# Mutating a minibinder against a thioredoxin domain

The target was a thioredoxin domain-containing protein from Roseibacillus persicicus.

Target sequence: MGMKAILTTIALFLTATFAFAEKEGWTTDLEAAFTKAEKEKKSVLVEFTGSDWCPPCKMMAKNVFTKKEFIEKAGEDFILVELDFPNGDKELKKKNEPYAEKYKIEGFPTVILFDSKGKEYERFFASAHPTVEKFLSHIQSAKK

Starting binder: EESEFAKPMYDYLMDMSDEEFLKTREIFDDDISSKDSKYGYPKEQIEELKSVMKRVYIEKLLA

The predicted pose of the binder on its target:
């Protein structure tokens, strides 16, 4: 067992960052999400958020969107998409600004629900439903 | 008696360090005073946010 074999194994484990490339259960690629949603016959839930400046957005992330119960239950019916507008990452903010303009976002945190064909059918301020139970209840009732 | 929004906001802000809260409050105050703040907060929640921020400031920093 050589030192090179040990270092190679450690480097592979240390560079396996795909475990954090997508937030657990969330994607940041809206176009891929629409494609996947159509194929799987799922809805798409898009959160417009300000991760490093928006207090209601941060509260929702902590209390709802990162909770395993939410991700598992919402993920049964929705592809989950996060579109972030951080003040500390100008390139990411600029990348996502066309979506905020296209969908006419007027405040954060905004959630938009799309059907499997990419048609918007609901939008609301996420912080209006600030617990896992209330948020799930809202997005489930909106499907009918 | 507190709104469904105000209580979890209060708890969230109280849970952060005093330094982090002061920075958060500064950013929020700047955002709500700016005419260019088109990515701000829901209008119906701004007054509740102001109230919660004031309560947290009093509890954390004015002993």
């Amino acid at each position: 067992m050589g030192m090179k074999a040990i270092l190679t194994t450690i480097a592979l484990f240390l560079t396996a960052t795909f475990a954090f490339a997508e937030k657990e259960g969330w994607t940041t690629d809206l176009e891929a999400a629409f494609t996947k949603a159509e194929k799987e016959k799922k809805s798409v839930l898009v959160e417009f958020t300000g991760s490093d400046w928006c207090p209601p957005c941060k509260m929702m992330a902590k209390n709802v969107f990162t909770k395993k119960e939410f991700i598992e239950k919402a993920g049964e019916d929705f592809i989950l998409v996060e579109l972030d507008f951080p003040n500390g990452d100008k390139e990411l903010k600029k990348k996502n600004e066309p979506y905020a303009e296209k969908y006419k976002i007027e405040g954060f945190p905004t959630v938009i629900l799309f059907d499997s064909k990419g048609k918007e059918y609901e939008r609301f301020f996420a912080s209006a439903h600030p617990t896992v139970e209330k948020f799930l209840s809202h997005i489930q009732s909106a499907k009918k | 008696e507190e709104s469904e929004f105000a209580k979890p906001m209060y708890d969230y802000l109280m849970d952060m360090s005093d330094e982090e809260f002061l920075k958060t409050r500064e950013i929020f105050d700047d955002d709500i005073s700016s005419k260019d703040s088109k990515y701000g907060y829901p209008k119906e929640q701004i007054e509740e946010l102001k109230s919660v921020m004031k309560r947290v400031y009093i509890e954390k920093l004015l002993a």

All structures and binding effects described here were computed, not measured.

## Trial 1: E4H/Y41R

E4H/Y41R scored below the starting design, which remained the incumbent. In the binder's loop, Tyr41 had rested against target Trp53, Cys54, Pro55 and Pro56; arginine largely left this nonpolar patch. Binder Gly40 lost its backbone hydrogen bond to target Phe108, and in helix 1, His4 replaced a salt bridge to target Lys134 with a hydrogen bond. Either mutation could have been responsible.

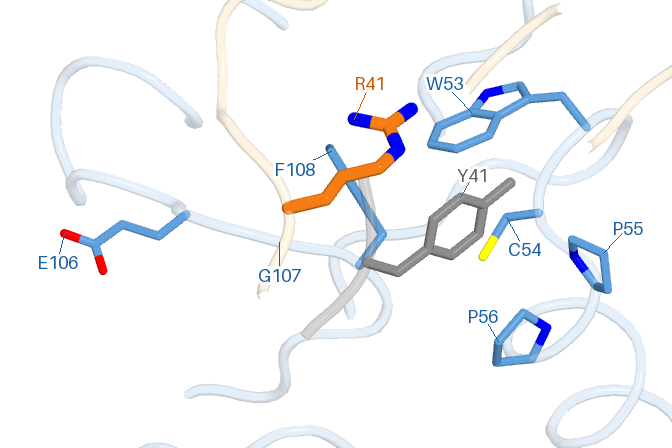
Y41R is shown near target Trp53, Pro55 and Pro56, with the old side chain gray, the new one orange and target residues blue. These views use one predicted model apiece and draw its polar contacts as dashes; a bond that most other predictions lack is treated as absent in the text.

## Trial 2: Y41W/E44Q

The predicted effect of Y41W/E44Q was negative. Tryptophan kept the tyrosine's partners, but the bond between binder Gly40 and target Phe108 disappeared, perhaps because the larger ring displaced the loop. In helix 3, Gln44 gave up glutamate's contact with target Phe125.

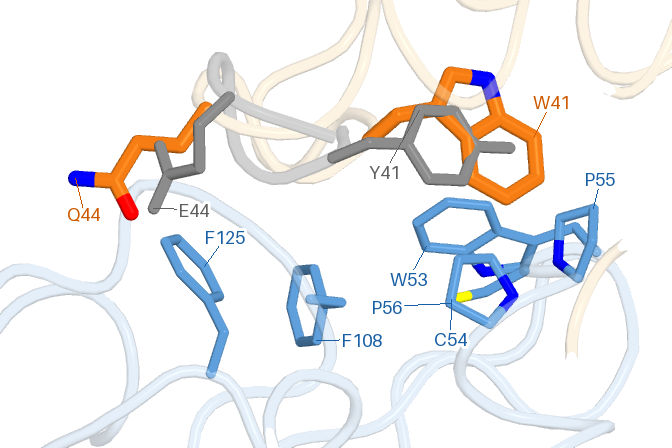
Y41W/E44Q is shown with target Trp53, Phe108 and Phe125.

## Trial 3: Y41H/E44D

Y41H/E44D scored about level with the incumbent and was not kept. Binder His41 reached target Trp53 and Cys54 but neither proline, and Asp44 lost target Phe125. The loop's backbone hydrogen bond survived, which may help explain why the reduced packing was tolerated.

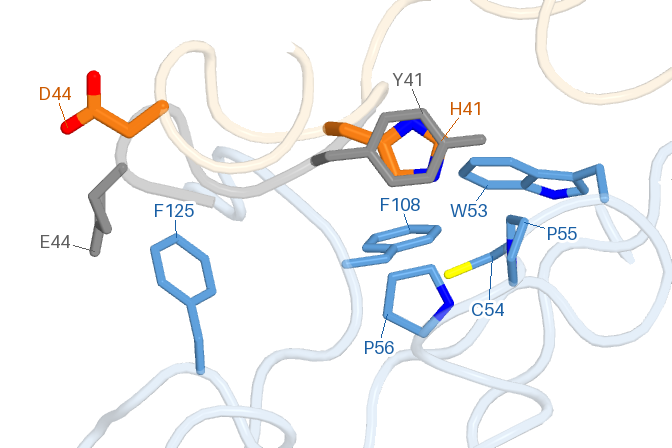
Y41H/E44D appears beside target Trp53, Cys54 and Phe125.

## Trial 4: G40P

G40P was computed to be roughly neutral, so the incumbent stood. Proline added packing against target Trp53 and preserved the backbone bond to target Phe108. The loop accommodated a more rigid residue, without evident benefit.

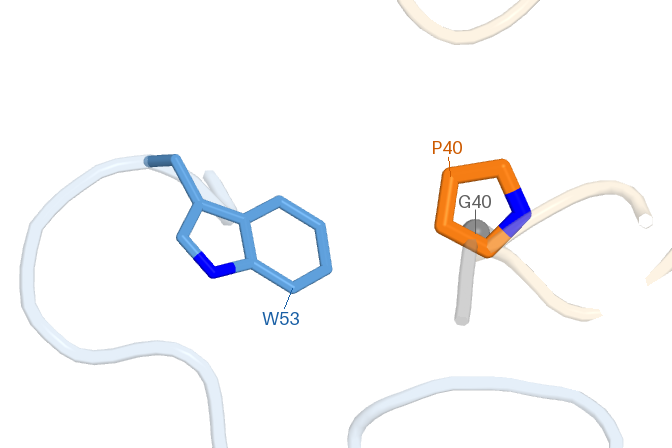
G40P is drawn next to target Trp53.

## Trial 5: L13R

L13R was expected to hurt greatly. Leu13, in binder helix 1, had made no consistent contact with the target, and the mutant could not be placed reliably. Contacts therefore offered no explanation, although a charge here might have disturbed the binder's own hydrophobic packing.

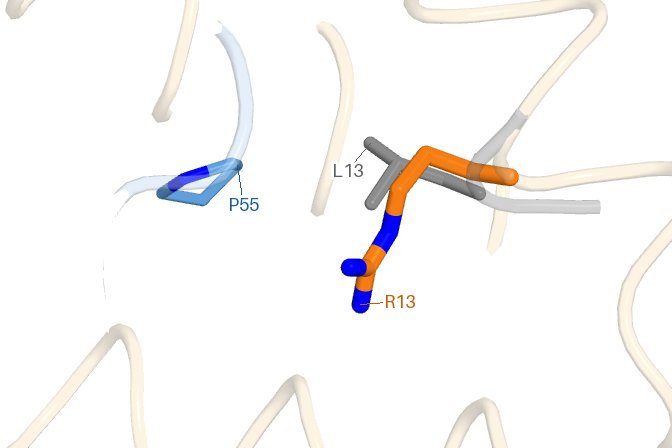
L13R is shown with target Pro55.

## Trial 6: F5Y/Q45L/L49M

F5Y/Q45L/L49M was computed to be unfavorable. In helix 1, Phe5 had touched target Pro56, Met59 and Ser127, whereas the more polar tyrosine met Ser127 and Pro130. Binder Pro8 also lost target Met59. In helix 3, Leu45 traded a hydrogen bond to target Ser127 for contact with Pro56, and Met49 added target Pro55. The new packing apparently did not repay the losses, though no single cause was isolated.

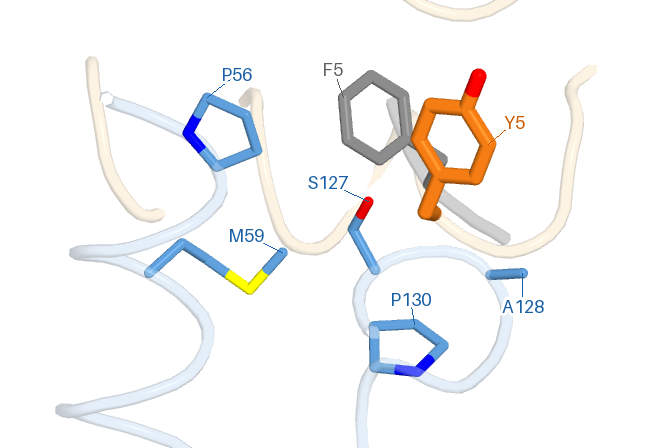
F5Y appears among target Pro56, Met59, Ser127 and Pro130.

## Trial 7: Y12I/Y41R/E44F

Y12I/Y41R/E44F scored below the incumbent. The shorter Ile12 in helix 1 no longer reached target Lys58, and Arg41 retained only target Trp53. Binder Pro8 and Met53 lost target Pro130 and Pro55, respectively. These losses seemingly outweighed gains that included Phe44 reaching target Ala128 and a salt bridge from binder Glu20 to target Lys58.

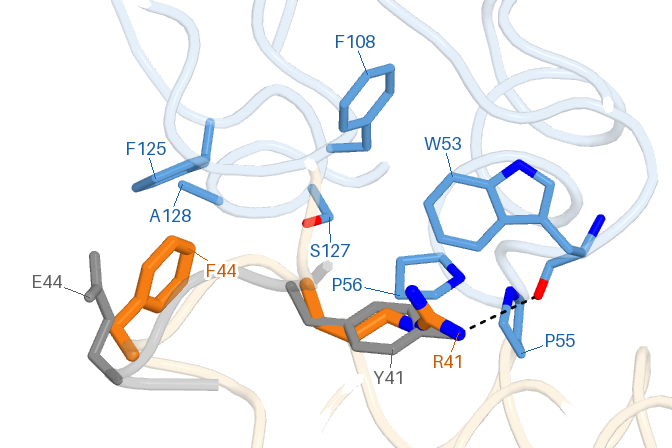
Y41R/E44F is shown with target Trp53, Phe125 and Ala128.

## Trial 8: I27Y

For I27Y, the predicted effect was negative. Ile27 in binder helix 2 had packed against target Trp53, which tyrosine only grazed. The longer, flat side chain probably fitted poorly where a compact, branched one had sat.

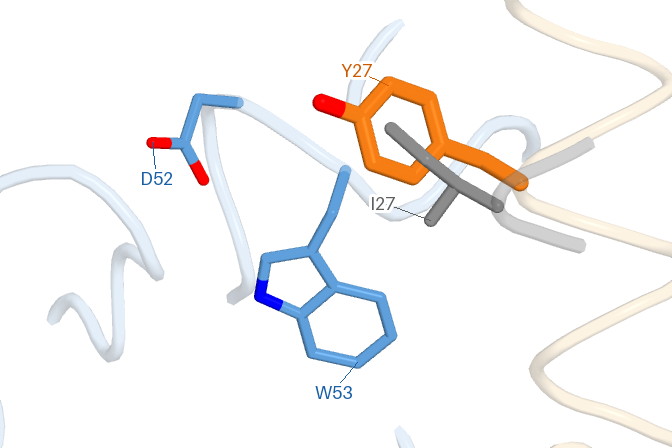
I27Y is drawn beside target Asp52 and Trp53.

## Trial 9: E44Q

E44Q alone made little predicted difference and was not adopted. Contact with target Phe125 vanished again, so it appeared dispensable at this position. By inference, Y41W was the likelier source of the penalty in trial 2.

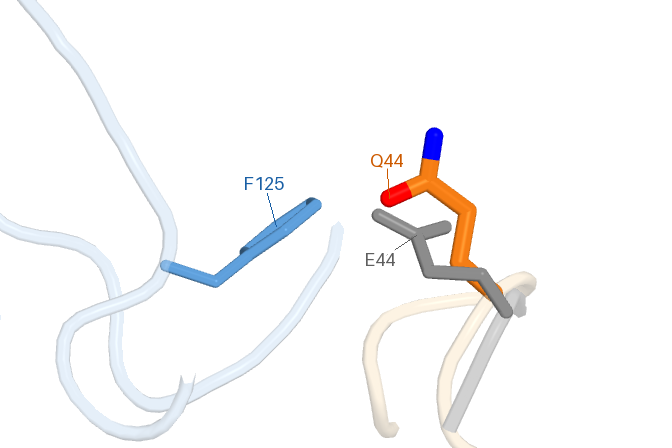
E44Q is shown near target Phe125.

## Trial 10: Y12H

Y12H was expected to hurt. Binder Tyr12 had lain across target Lys58, Met59 and Lys62, but histidine missed Lys62. Methionine and the hydrocarbon stems of lysines offer a largely nonpolar surface, which a smaller, more polar ring probably covered less well.

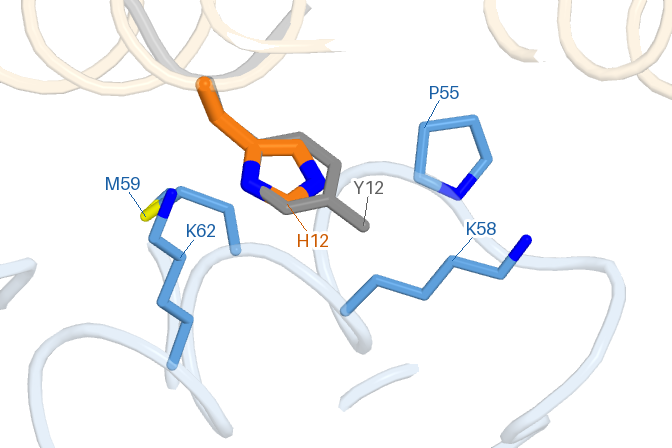
Y12H appears with target Lys58, Met59 and Lys62.

## Trial 11: P42N

P42N scored below the incumbent, still the starting design. Asparagine lost the loop proline's contact with target Phe125, and the binder shifted. Its Ile27, Phe28 and Lys38 gained contacts along the target's Trp53 to Pro56 stretch, while Phe5 left target Pro56 and Ser127, and Pro8 left target Met59. Proline may thus have helped set the binder's orientation.

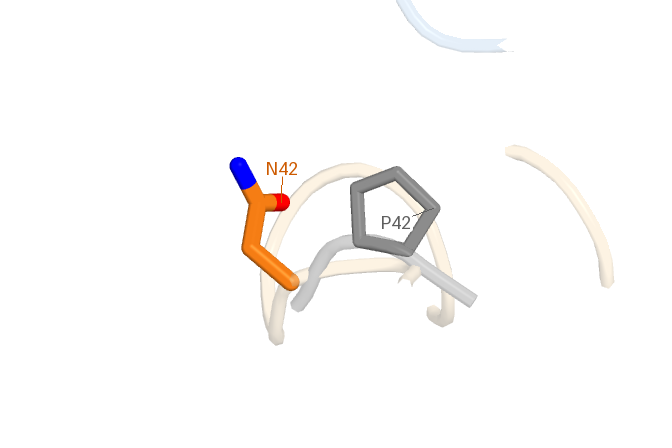
P42N is shown with the old binder laid onto the new pose.

## Trial 12: Y12F

Y12F was computed to be favorable and became the incumbent. Phenylalanine still spanned target Lys58, Met59 and Lys62, while binder Pro8 lost target Met59, so the contacts did not explain the gain. Possibly the ring did the useful work, and the hydroxyl had been costly to withdraw from water.

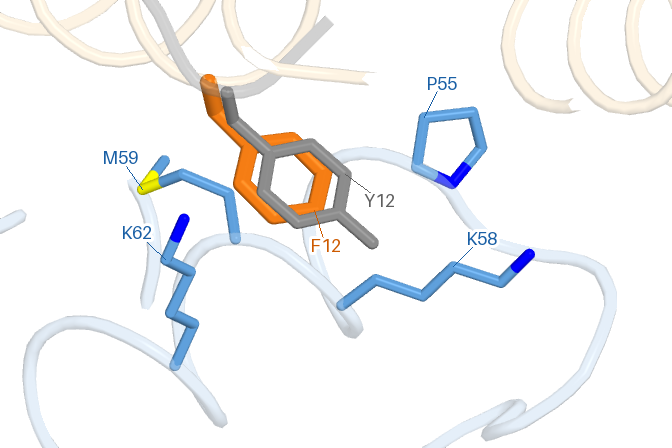
Y12F is drawn against target Lys58, Met59 and Lys62.

## Trial 13: P8V/Q45E

The predicted effect of P8V/Q45E was positive, and both mutations joined Y12F in the incumbent. In helix 1, Val8 kept target Pro130 and regained Met59, while binder Glu4 also reached Pro130. Glu45 still hydrogen-bonded to target Ser127, though without the packing and backbone bond that Gln45 had made there in the previous incumbent. Valine may have improved nonpolar packing or helix geometry, but neither mutation was tested alone.

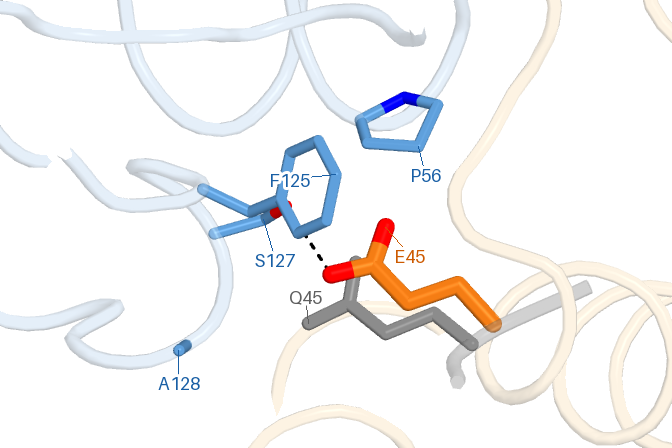
Q45E is shown near target Pro56, Phe125, Ser127 and Ala128.

## Trial 14: F12L

F12L scored far below the new incumbent. Like histidine, leucine touched target Lys58 and Met59 but fell short of Lys62. In the loop, binder Gly40 gained a backbone bond to target Glu106, and Tyr39 lost target Glu97. Hydrophobicity alone seemed insufficient at position 12; the reach of a phenyl ring probably mattered too.

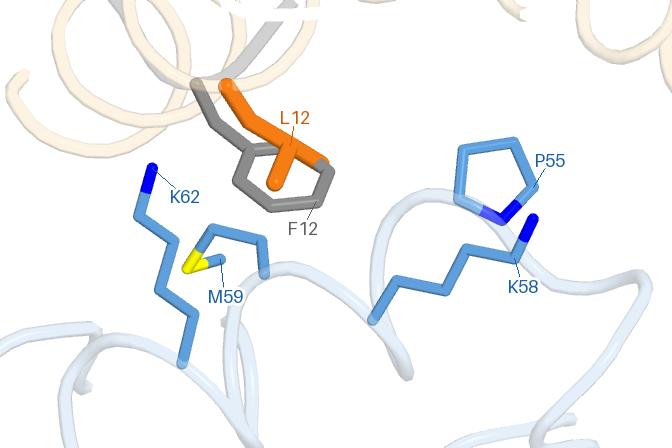
F12L appears beside target Lys58, Met59 and Lys62.

## Trial 15: E4R/Y41R/E45I

E4R/Y41R/E45I was computed to be strongly unfavorable. Binder Arg4 put a positive charge beside target Lys134, where a salt bridge had been. Arg41 again kept only target Trp53, and Ile45 lost the hydrogen bond to target Ser127. The backbone bond from binder Gly40 moved from target Phe108 to Gly107. Repulsion, poorer packing and the missing polar contact could each have contributed.

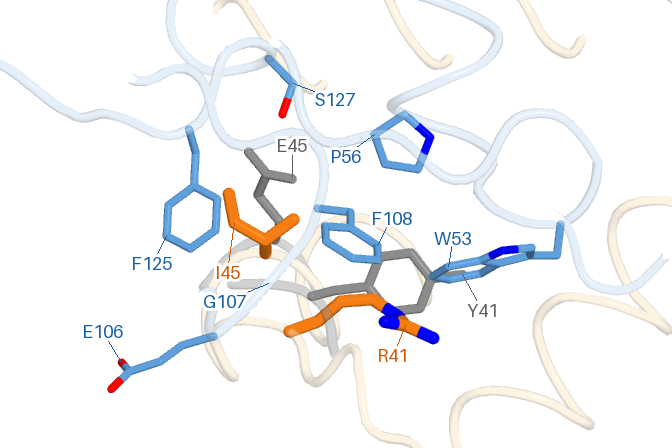
Y41R/E45I is shown with target Trp53, Gly107, Phe108 and Ser127.

## Trial 16: D31S/Y39P/G40P

D31S/Y39P/G40P was expected to help and was carried forward. Binder Pro40 packed against target Trp53 and kept the backbone bond to Phe108. In helix 2, Ser31 dropped a marginal contact with target Trp53. Tyr39 had touched target Phe85, Glu97, Ala100 and Phe108, whereas Pro39 merely brushed target Glu106; binder Lys38 also lost a salt bridge to target Glu101. These changes did not readily explain the improvement. Adjacent prolines may have stiffened the loop in a suitable shape, although G40P alone had been neutral in the starting design.

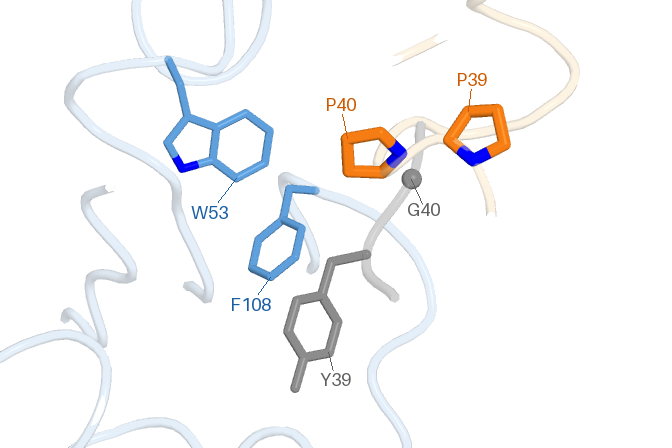
Y39P/G40P is shown near target Trp53 and Phe108, with the old binder laid onto the new pose.

## The resulting design

The best design carried P8V/Y12F/D31S/Y39P/G40P/Q45E. It scored far above the start, and its interface was predicted with confidence.

Final binder: EESEFAKVMYDFLMDMSDEEFLKTREIFDDSISSKDSKPPYPKEEIEELKSVMKRVYIEKLLA

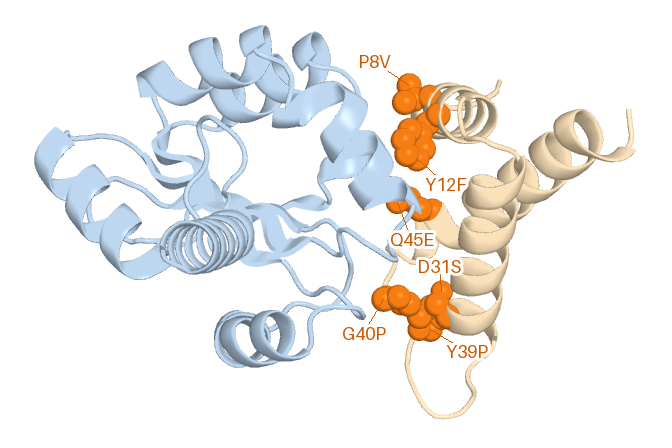
The whole final complex is shown with the target pale blue, the binder pale orange and side chains that differ from the start as orange spheres.

## What the predictions favored

The predictions favored nonpolar coverage of target Trp53, Pro55, Pro56 and Met59. Binder Phe5, Val8 and Met9 supplied it from helix 1, supported by Thr24, Ile27, Phe28, Leu49 and Met53. At binder position 12, phenylalanine was the best residue tried, spanning target Lys58, Met59 and Lys62.

In the binder's loop, the preferred arrangement had a moderately sized ring at 41, Pro42 against target Phe125, and a backbone hydrogen bond from position 40 to target Phe108. Prolines at 39 and 40 were favorable in combination with Ser31. Polar partners completed the modelled interface: binder Glu4, Asp15 and Lys38 formed salt bridges with target Lys134, Lys62 and Glu106, respectively, and binder Glu45 hydrogen-bonded to target Ser127.

The predictions argued against smaller side chains at binder position 12, arginine at 13, tyrosine at 27 and asparagine at 42. Arginine or tryptophan at 41, loss of the acid at 4, and nonpolar residues at 45 also appeared worth avoiding, although that evidence came only from combined mutations.